# Design review: a minibinder against a Ponticaulis response regulatory domain

The target was a response regulatory domain-containing protein from Ponticaulis.

Target sequence: MTGPFSGHALLVEDNTIIALDVADMLESMGAAQVHVANNCDEAMDILNNHPIAYAVVDVMLDGQTCEPVALSLSQQAIPFIYASGMNELQASLPEAPNVTKPYSPDALLSALENSIRRGWDLKPA

Starting binder sequence: SSAAAERLIEQFRQYMRERGFDERYEEEFRRRFLRVFADPDDEEAQDELYEFLREEAGFSRNIFLRLLARIRELRRRERQ

Computed backbone of the complex, before any changes:
Amino acid sequence: MTGPFSGHALLVEDNTIIALDVADMLESMGAAQVHVANNCDEAMDILNNHPIAYAVVDVMLDGQTCEPVALSLSQQAIPFIYASGMNELQASLPEAPNVTKPYSPDALLSALENSIRRGWDLKPA
Amino acid sequence: SSAAAERLIEQFRQYMRERGFDERYEEEFRRRFLRVFADPDDEEAQDELYEFLREEAGFSRNIFLRLLARIRELRRRERQ
């Protein structure tokens, strides 16, 4: 439980039960609000309407790939991580830290810290 | 209706598998969950489901309250 993640978080996860668990983890880490998207359209809608500070993204949503959410996060320089059942993400996806399912809260926190720190380090002067 | 409930039950099975919990608990979840899904204001059914989830799946009270809110939302959509 290091450093607060005090903004609005986006969680993209099609399994409602998993999403409830991860949202609780993010709140414990300090998220002011966790926005849960169970499909790609919801994820894009949330991004367009809320000030998202960081995200956790499972791009494989019920048999569909949600590449647009990852591309949008990357283009907006919003820190994010992939939460995937596979370590091998498609080459077309933007670079971001990955946590492989099943993952612990500590692994989730470490991956998010890496993403947030990389965003700060890479920001132009 | 029952399609939404069955989807949540399957998602609970996935959750159990991912966390390494014993999958035999799916039937115990199903029984308790369906009582709450049928009447989410039934306090006895709520208590039975929460106690099960806390003891066997490690759910916090906060996670359980979120699940209840989701059940109510799904039922509300079905009644429209």

All structures and binding effects described here were predicted rather than measured, and they may be mistaken.

## 1. Y15R and N62I

Under Y15R and N62I, the predicted interface became much weaker than that of the starting design. In binder helix 1, Y15 had rested against target I17, I18 and D21. Arginine kept those neighbours and added a salt bridge to D21, while isoleucine at position 62, in helix 4, gave up a hydrogen bond to target D24. Losing either the aromatic ring or that bond could have been costly. The starting sequence remained the working design.

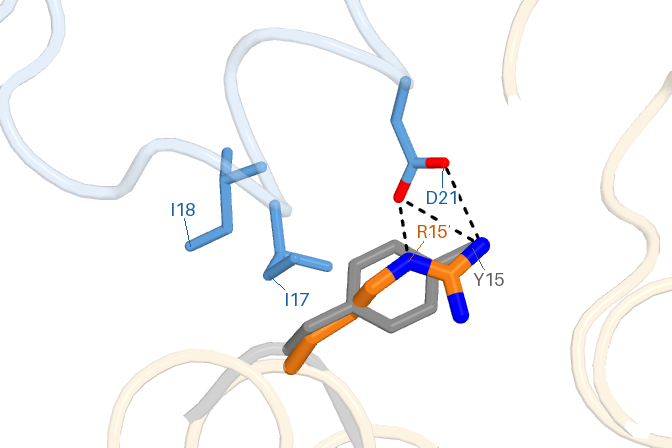
Y15R is shown with the old side chain in gray, the new one in orange, and target I17, I18 and D21 in blue. These views use one predicted model apiece and draw its polar contacts as dashes; the text counts only contacts that most of the models share.

## 2. Q11N

The Q11N variant was predicted to bind more tightly than the working design. This helix 1 glutamine had hydrogen-bonded with target D14, N15 and T16. Asparagine, one methylene shorter, kept the backbone-mediated bonds with N15 and T16, let go of D14 and settled against target I17. Elsewhere, binder R70 gained a hydrogen bond to target N38, and binder N62 lost its bond to target D24. The shorter amide probably fitted this edge of the site better, and Q11N was carried forward.

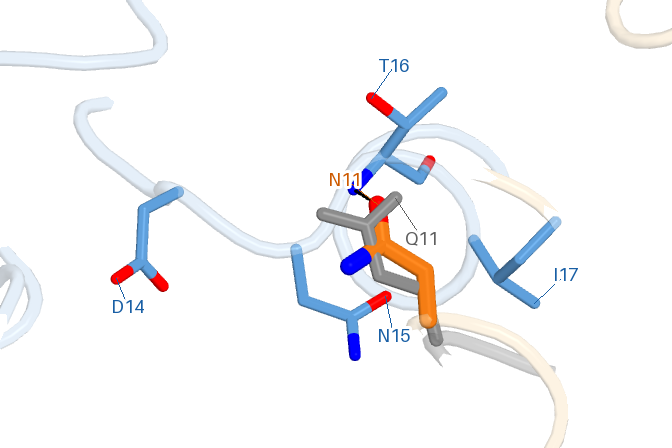
Q11N is shown beside target D14, N15, T16 and I17.

## 3. F59M and R66I

F59M with R66I left the binder's modelled hold on the target far looser. Binder loop residue 59 lost its contact with target I17, and position 66 in helix 4 exchanged a salt bridge to target E27 for nonpolar contact with target L20 and V36. The binder shifted, forming some new contacts but breaking the hydrogen bonds at its N11. The added packing apparently could not replace the lost anchors, and neither substitution was kept.

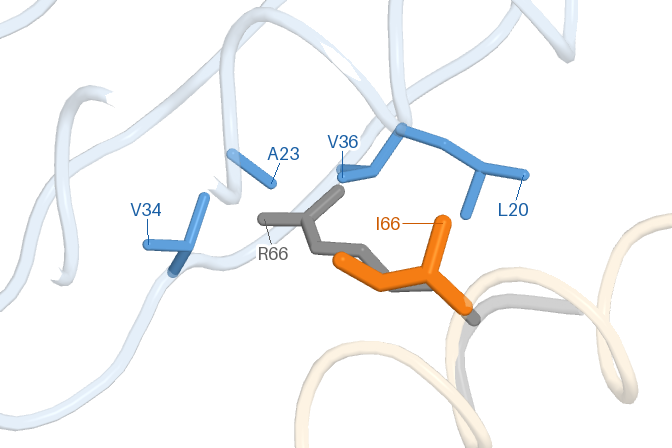
R66I is shown with target L20, A23, V34 and V36, with the old binder laid onto the new pose.

## 4. R19Q and L67E

The variant carrying R19Q and L67E lost predicted affinity. Glutamine at position 19 in helix 1 removed a salt bridge to target D21. In helix 4, L67 had leaned on target L20, whereas glutamate lay against target I17, a plausibly poor setting for a charge. Binder L8 and N11 also lost contacts with target T16. Either substitution could have been responsible, and both were dropped.

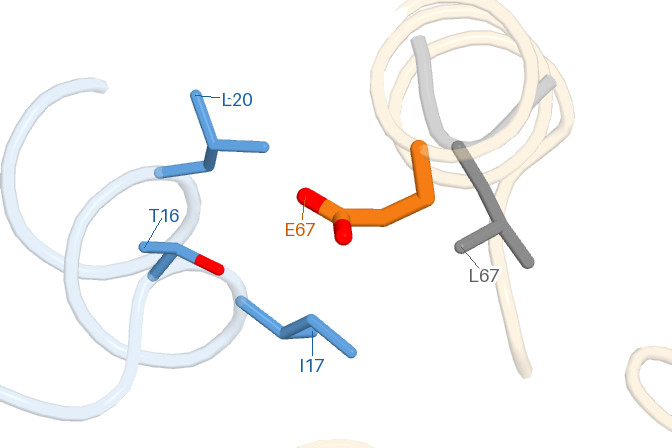
L67E is shown with target T16, I17 and L20, with the old binder superimposed on the new pose.

## 5. S60D and R66H

With S60D and R66H, the computed interface weakened greatly. Binder loop residue S60 had sat at the edge of target D24, where an aspartate would be expected to meet repulsion. Histidine at position 66 lost the salt bridge to target E27. The binder adopted a different pose, with H66 against target I18 and hydrogen-bonded to target D21, and D60 grazing target N15. The pair probably suited the acidic patch poorly, and the working design stood.

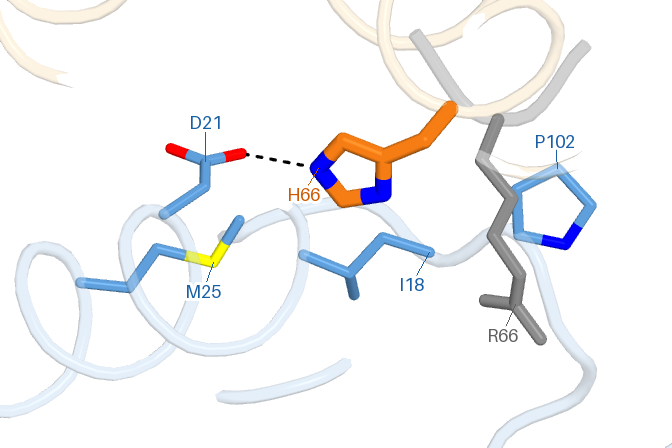
R66H is shown with target I18, D21, M25 and P102, with the old binder laid onto the new pose.

## 6. Q14E and E18Q

The complex with the Q14E and E18Q variant was predicted to be tighter than that of the working design. The pair moved a negative charge one turn along helix 1. Position 14 went from a hydrogen bond with target N15 to a glancing contact, while position 18 went from brushing target I18, K101 and P102 to resting on K101. Binder F12 lost contact with target I17. These changes did not clearly explain the gain or assign it to one substitution. Both entered the working design.

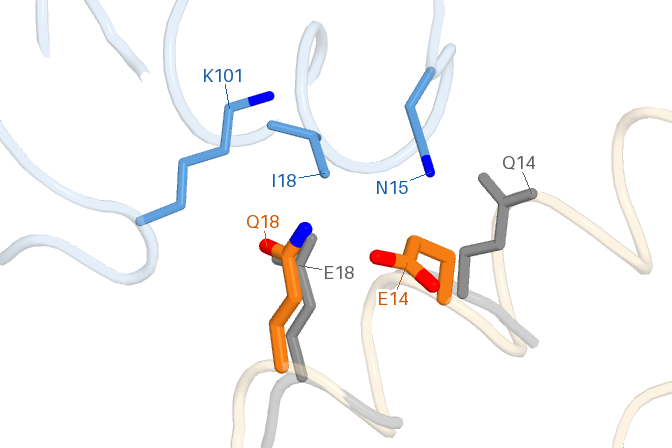
E18Q and Q14E are shown with target N15, I18 and K101.

## 7. Y25L and I63V

Y25L and I63V left the predicted hold about as it was. Position 25, in binder helix 2, had no lasting contact with the target as either residue. In helix 4, I63 had lain against target D24, and the smaller valine touched both D24 and target L20. The extra contact brought no evident net benefit in this pairing, so neither substitution was adopted.

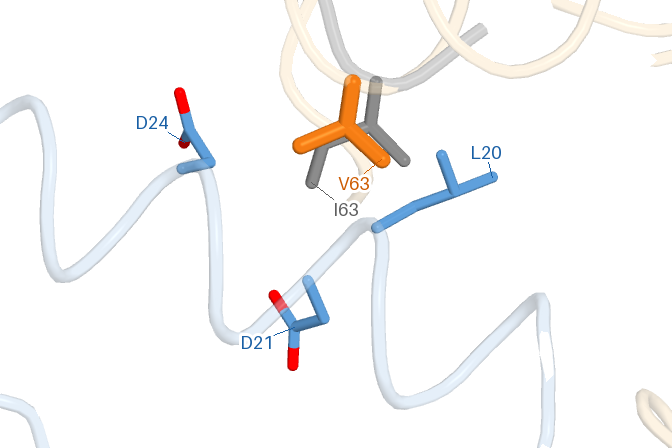
I63V is shown with target L20, D21 and D24.

## 8. F59M

The variant with F59M alone lost modelled affinity. The loop phenylalanine had packed against target I17, which methionine scarcely reached. Binder F12 regained its own contact with I17, but this did not compensate. A broad, rigid ring seemed to cover that hydrophobic side chain better than a flexible thioether, and F59 was retained.

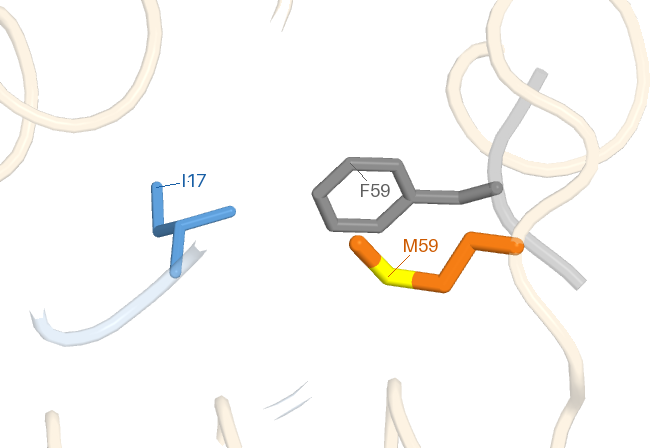
F59M is shown next to target I17.

## 9. Q18M

Under Q18M, the interface was predicted to become much weaker. Glutamine had rested on target K101, whereas methionine lay against target I18 and Y103 and made a backbone-to-backbone hydrogen bond with Y103. The richer contacts did not account for the loss, although reaching toward Y103 may have compromised the fit of helix 1. Q18 stayed.

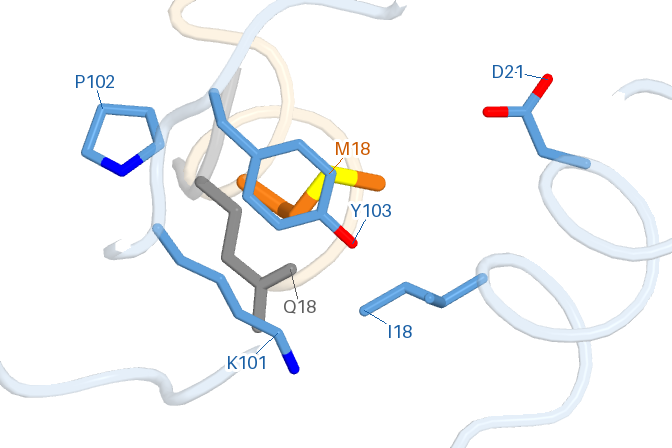
Q18M is shown with target I18, D21, K101, P102 and Y103, with the old binder overlaid on the new pose.

## 10. Y25L and F37W

The Y25L and F37W variant was expected to bind about as tightly as the working design. Both positions lay in binder helix 2, and neither engaged the target consistently before or after substitution. That probably explained why a smaller side chain at one and a larger ring at the other mattered so little. The pair was not carried forward.

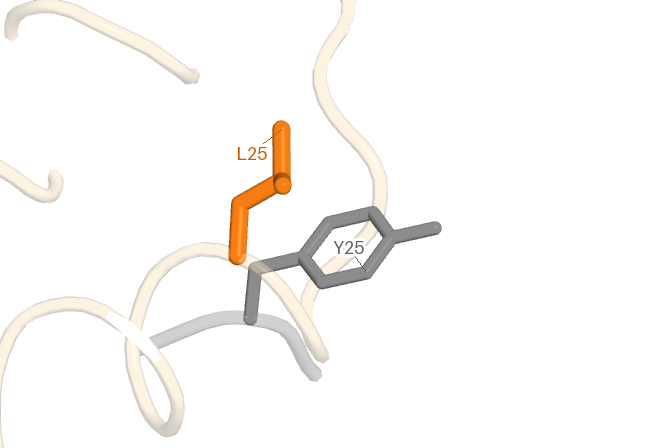
Y25L is shown with no target residue close enough to be drawn.

## 11. I63V and F64A

I63V with F64A tightened the binder's predicted hold. Valine again touched target L20 as well as D24, while its helix 4 neighbour at position 64 made no stable target contact as either residue. Binder L8 and F12 gained contact with target I17 as binder N11 lost it, and binder F59 reached target D21. Since I63V had been part of a neutral pair earlier, removing the bulky ring may have let the helices settle differently, but F64A was never tested alone. Both substitutions joined the working design.

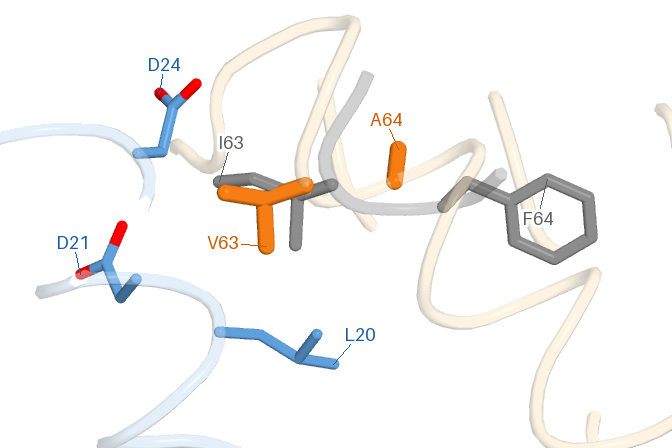
I63V and F64A are shown with target L20, D21 and D24.

## 12. L8R and S60Y

The L8R and S60Y variant suffered a large loss of predicted affinity. In helix 1, L8 had covered target T16 and I17, and the loop serine had hydrogen-bonded to target D24. With a charge at one site and a bulky ring at the other, the binder could not be placed reliably, so no new contacts could be interpreted. The working design was unchanged.

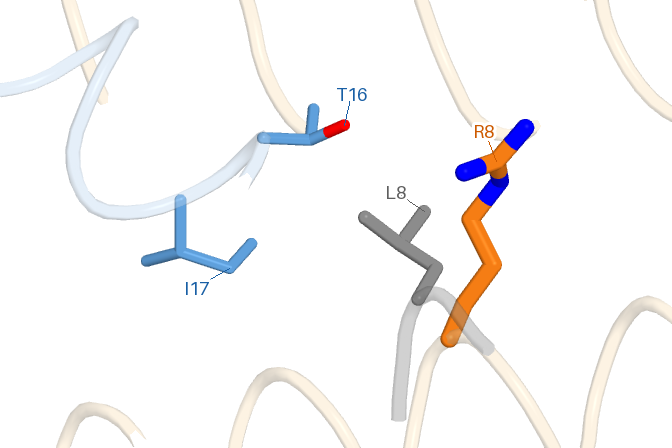
L8R is shown with target T16 and I17, with the variant laid onto the earlier design's pose.

## 13. N11L and Q18F

Under N11L and Q18F, the modelled interface became far weaker. Leucine kept the backbone-mediated bond with target N15 and touched target I17, but lacked the amide that had bonded to the backbone of target T16. Phenylalanine at position 18 spread across target I18, K101 and Y103. Binder R19 traded target P102 for a salt bridge to target D21, while binder R66 lost target E27 and binder L8 lost target T16. Added hydrophobic surface appeared a poor exchange for these contacts, and both substitutions were set aside.

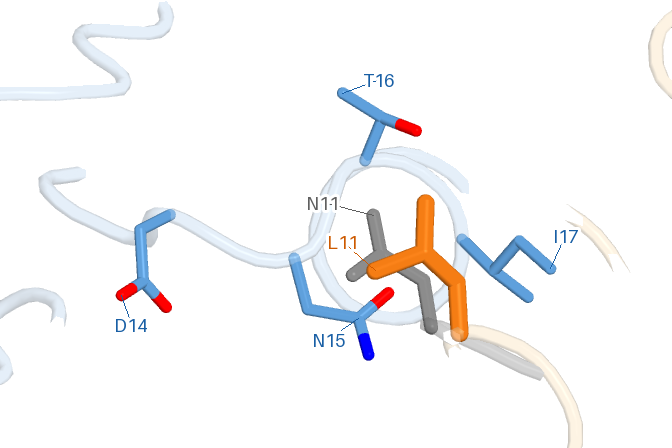
N11L is shown with target D14, N15, T16 and I17.

## 14. L8R

With L8R alone, the variant was predicted to bind far less tightly than the working design. Leucine had lain against target T16 and I17, and once more no dependable pose emerged with arginine. L8R was therefore enough to cause a large loss without S60Y, probably because a long, charged side chain did not suit the surface around I17. L8 was kept.

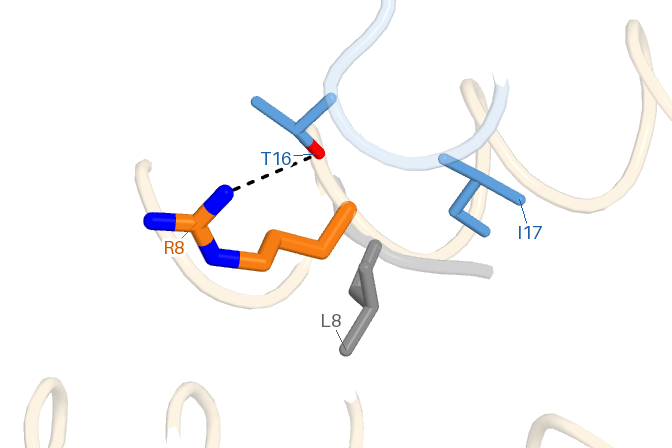
L8R is shown beside target T16 and I17.

## 15. Y15N

Y15N left the computed hold on the target much looser. The binder's tyrosine had spanned target I17, I18 and D21 and hydrogen-bonded to D21. Asparagine still touched both isoleucines but lost D21 altogether. Tyrosine seemed to serve two purposes here, offering a ring to the nonpolar pair and a hydroxyl to the carboxylate, and it remained in the working design.

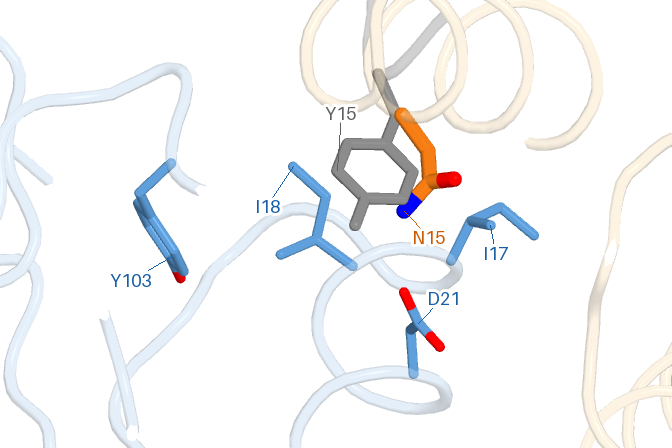
Y15N is shown with target I17, I18, D21 and Y103.

## 16. N11R

The N11R variant lost a great deal of predicted affinity. Arginine preserved the contacts with target N15 but, like leucine before it, lost the hydrogen bond to the backbone of target T16. Binder R19 also came away from target P102. Both amides tried at position 11 had made the T16 bond, suggesting that its geometry mattered more than polarity alone. N11 was retained.

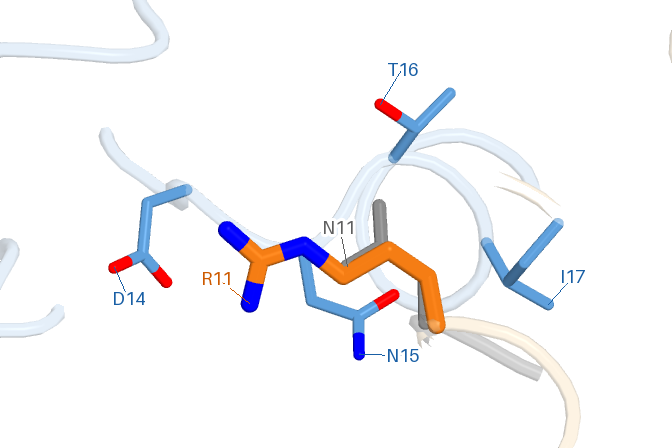
N11R is shown with target D14, N15, T16 and I17.

## 17. R7K and F59A

With R7K and F59A, the predicted interface weakened. Position 7 in helix 1 had no persistent target contact as either residue, whereas alanine at position 59 gave up the ring's packing against target I17 and D21. Binder Y15 also lost its hydrogen bond to D21, and binder R19 left target P102. The missing ring was the likelier cause, consistent with F59M, although R7K could not be excluded. Neither was kept.

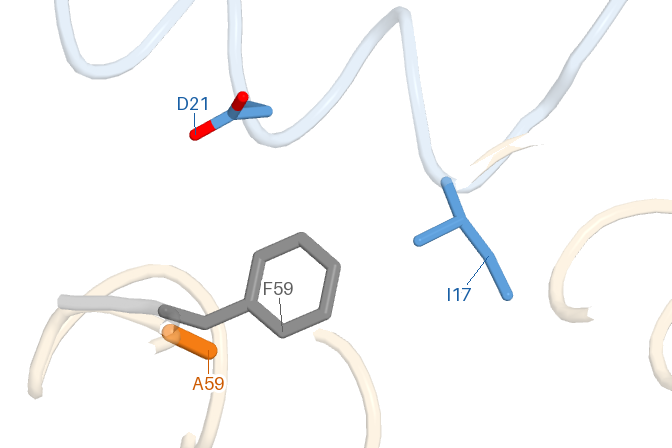
F59A is shown with target I17 and D21.

## 18. N62D and R70Q

The N62D and R70Q variant was modelled as binding less tightly than the working design. In helix 4, N62 had hydrogen-bonded to target D24, and aspartate put a like charge beside it instead. Position 70 only skimmed target T16 and L20 as either residue. Binder L8 lost target T16, and the bond from binder N11 to T16 moved off that residue's backbone. Repulsion was a plausible cause, though the pairing did not isolate it, and both substitutions were dropped.

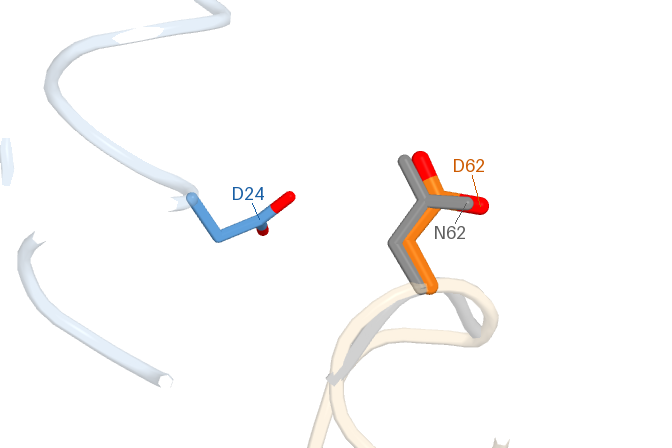
N62D is shown next to target D24.

## The final design

The best design was variant 11, which carried Q11N, Q14E, E18Q, I63V and F64A. It was predicted to bind far better than the starting design, and its interface was modelled with confidence.

Final binder sequence: SSAAAERLIENFREYMRQRGFDERYEEEFRRRFLRVFADPDDEEAQDELYEFLREEAGFSRNVALRLLARIRELRRRERQ

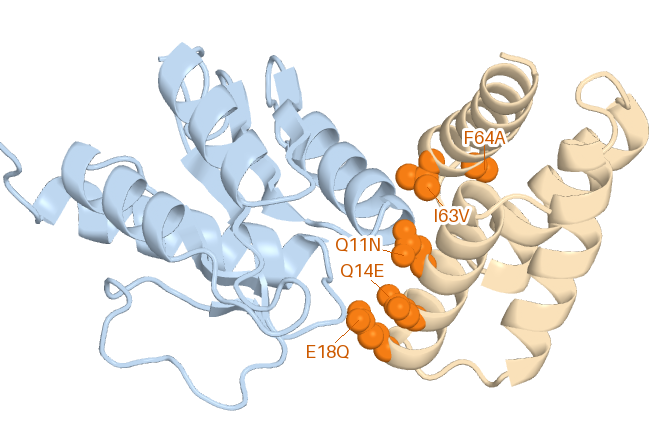
The whole final complex is shown with the target in pale blue, the binder in pale orange and the side chains that differ from the start as orange spheres.

## What the target wanted from a binder

The predictions favored nonpolar cover for target I17, I18 and L20, supplied by binder L8, F12, Y15, F59, V63 and L67. Single substitutions gave the clearest support to leucine at 8, phenylalanine at 59 and tyrosine at 15, which also hydrogen-bonded to target D21.

Around that core, they favored well-placed polar groups. A short amide at binder position 11 suited target N15 and the T16 backbone, and binder E14 also bonded to N15 in the final model. Glutamine at 18 fared far better than methionine. On the acidic side, binder S60 and N62 hydrogen-bonded to target D24 and binder R66 paired with target E27, although these three were only ever changed in double substitutions.

Predicted binding suffered in variants that put charge against target I17, placed acids near target D24, removed the rings at binder positions 15 or 59, replaced the amide at 11, or set large hydrophobic residues at 18. Extra contacts alone were a poor guide, and the favored designs kept both the hydrophobic cover and its polar anchors.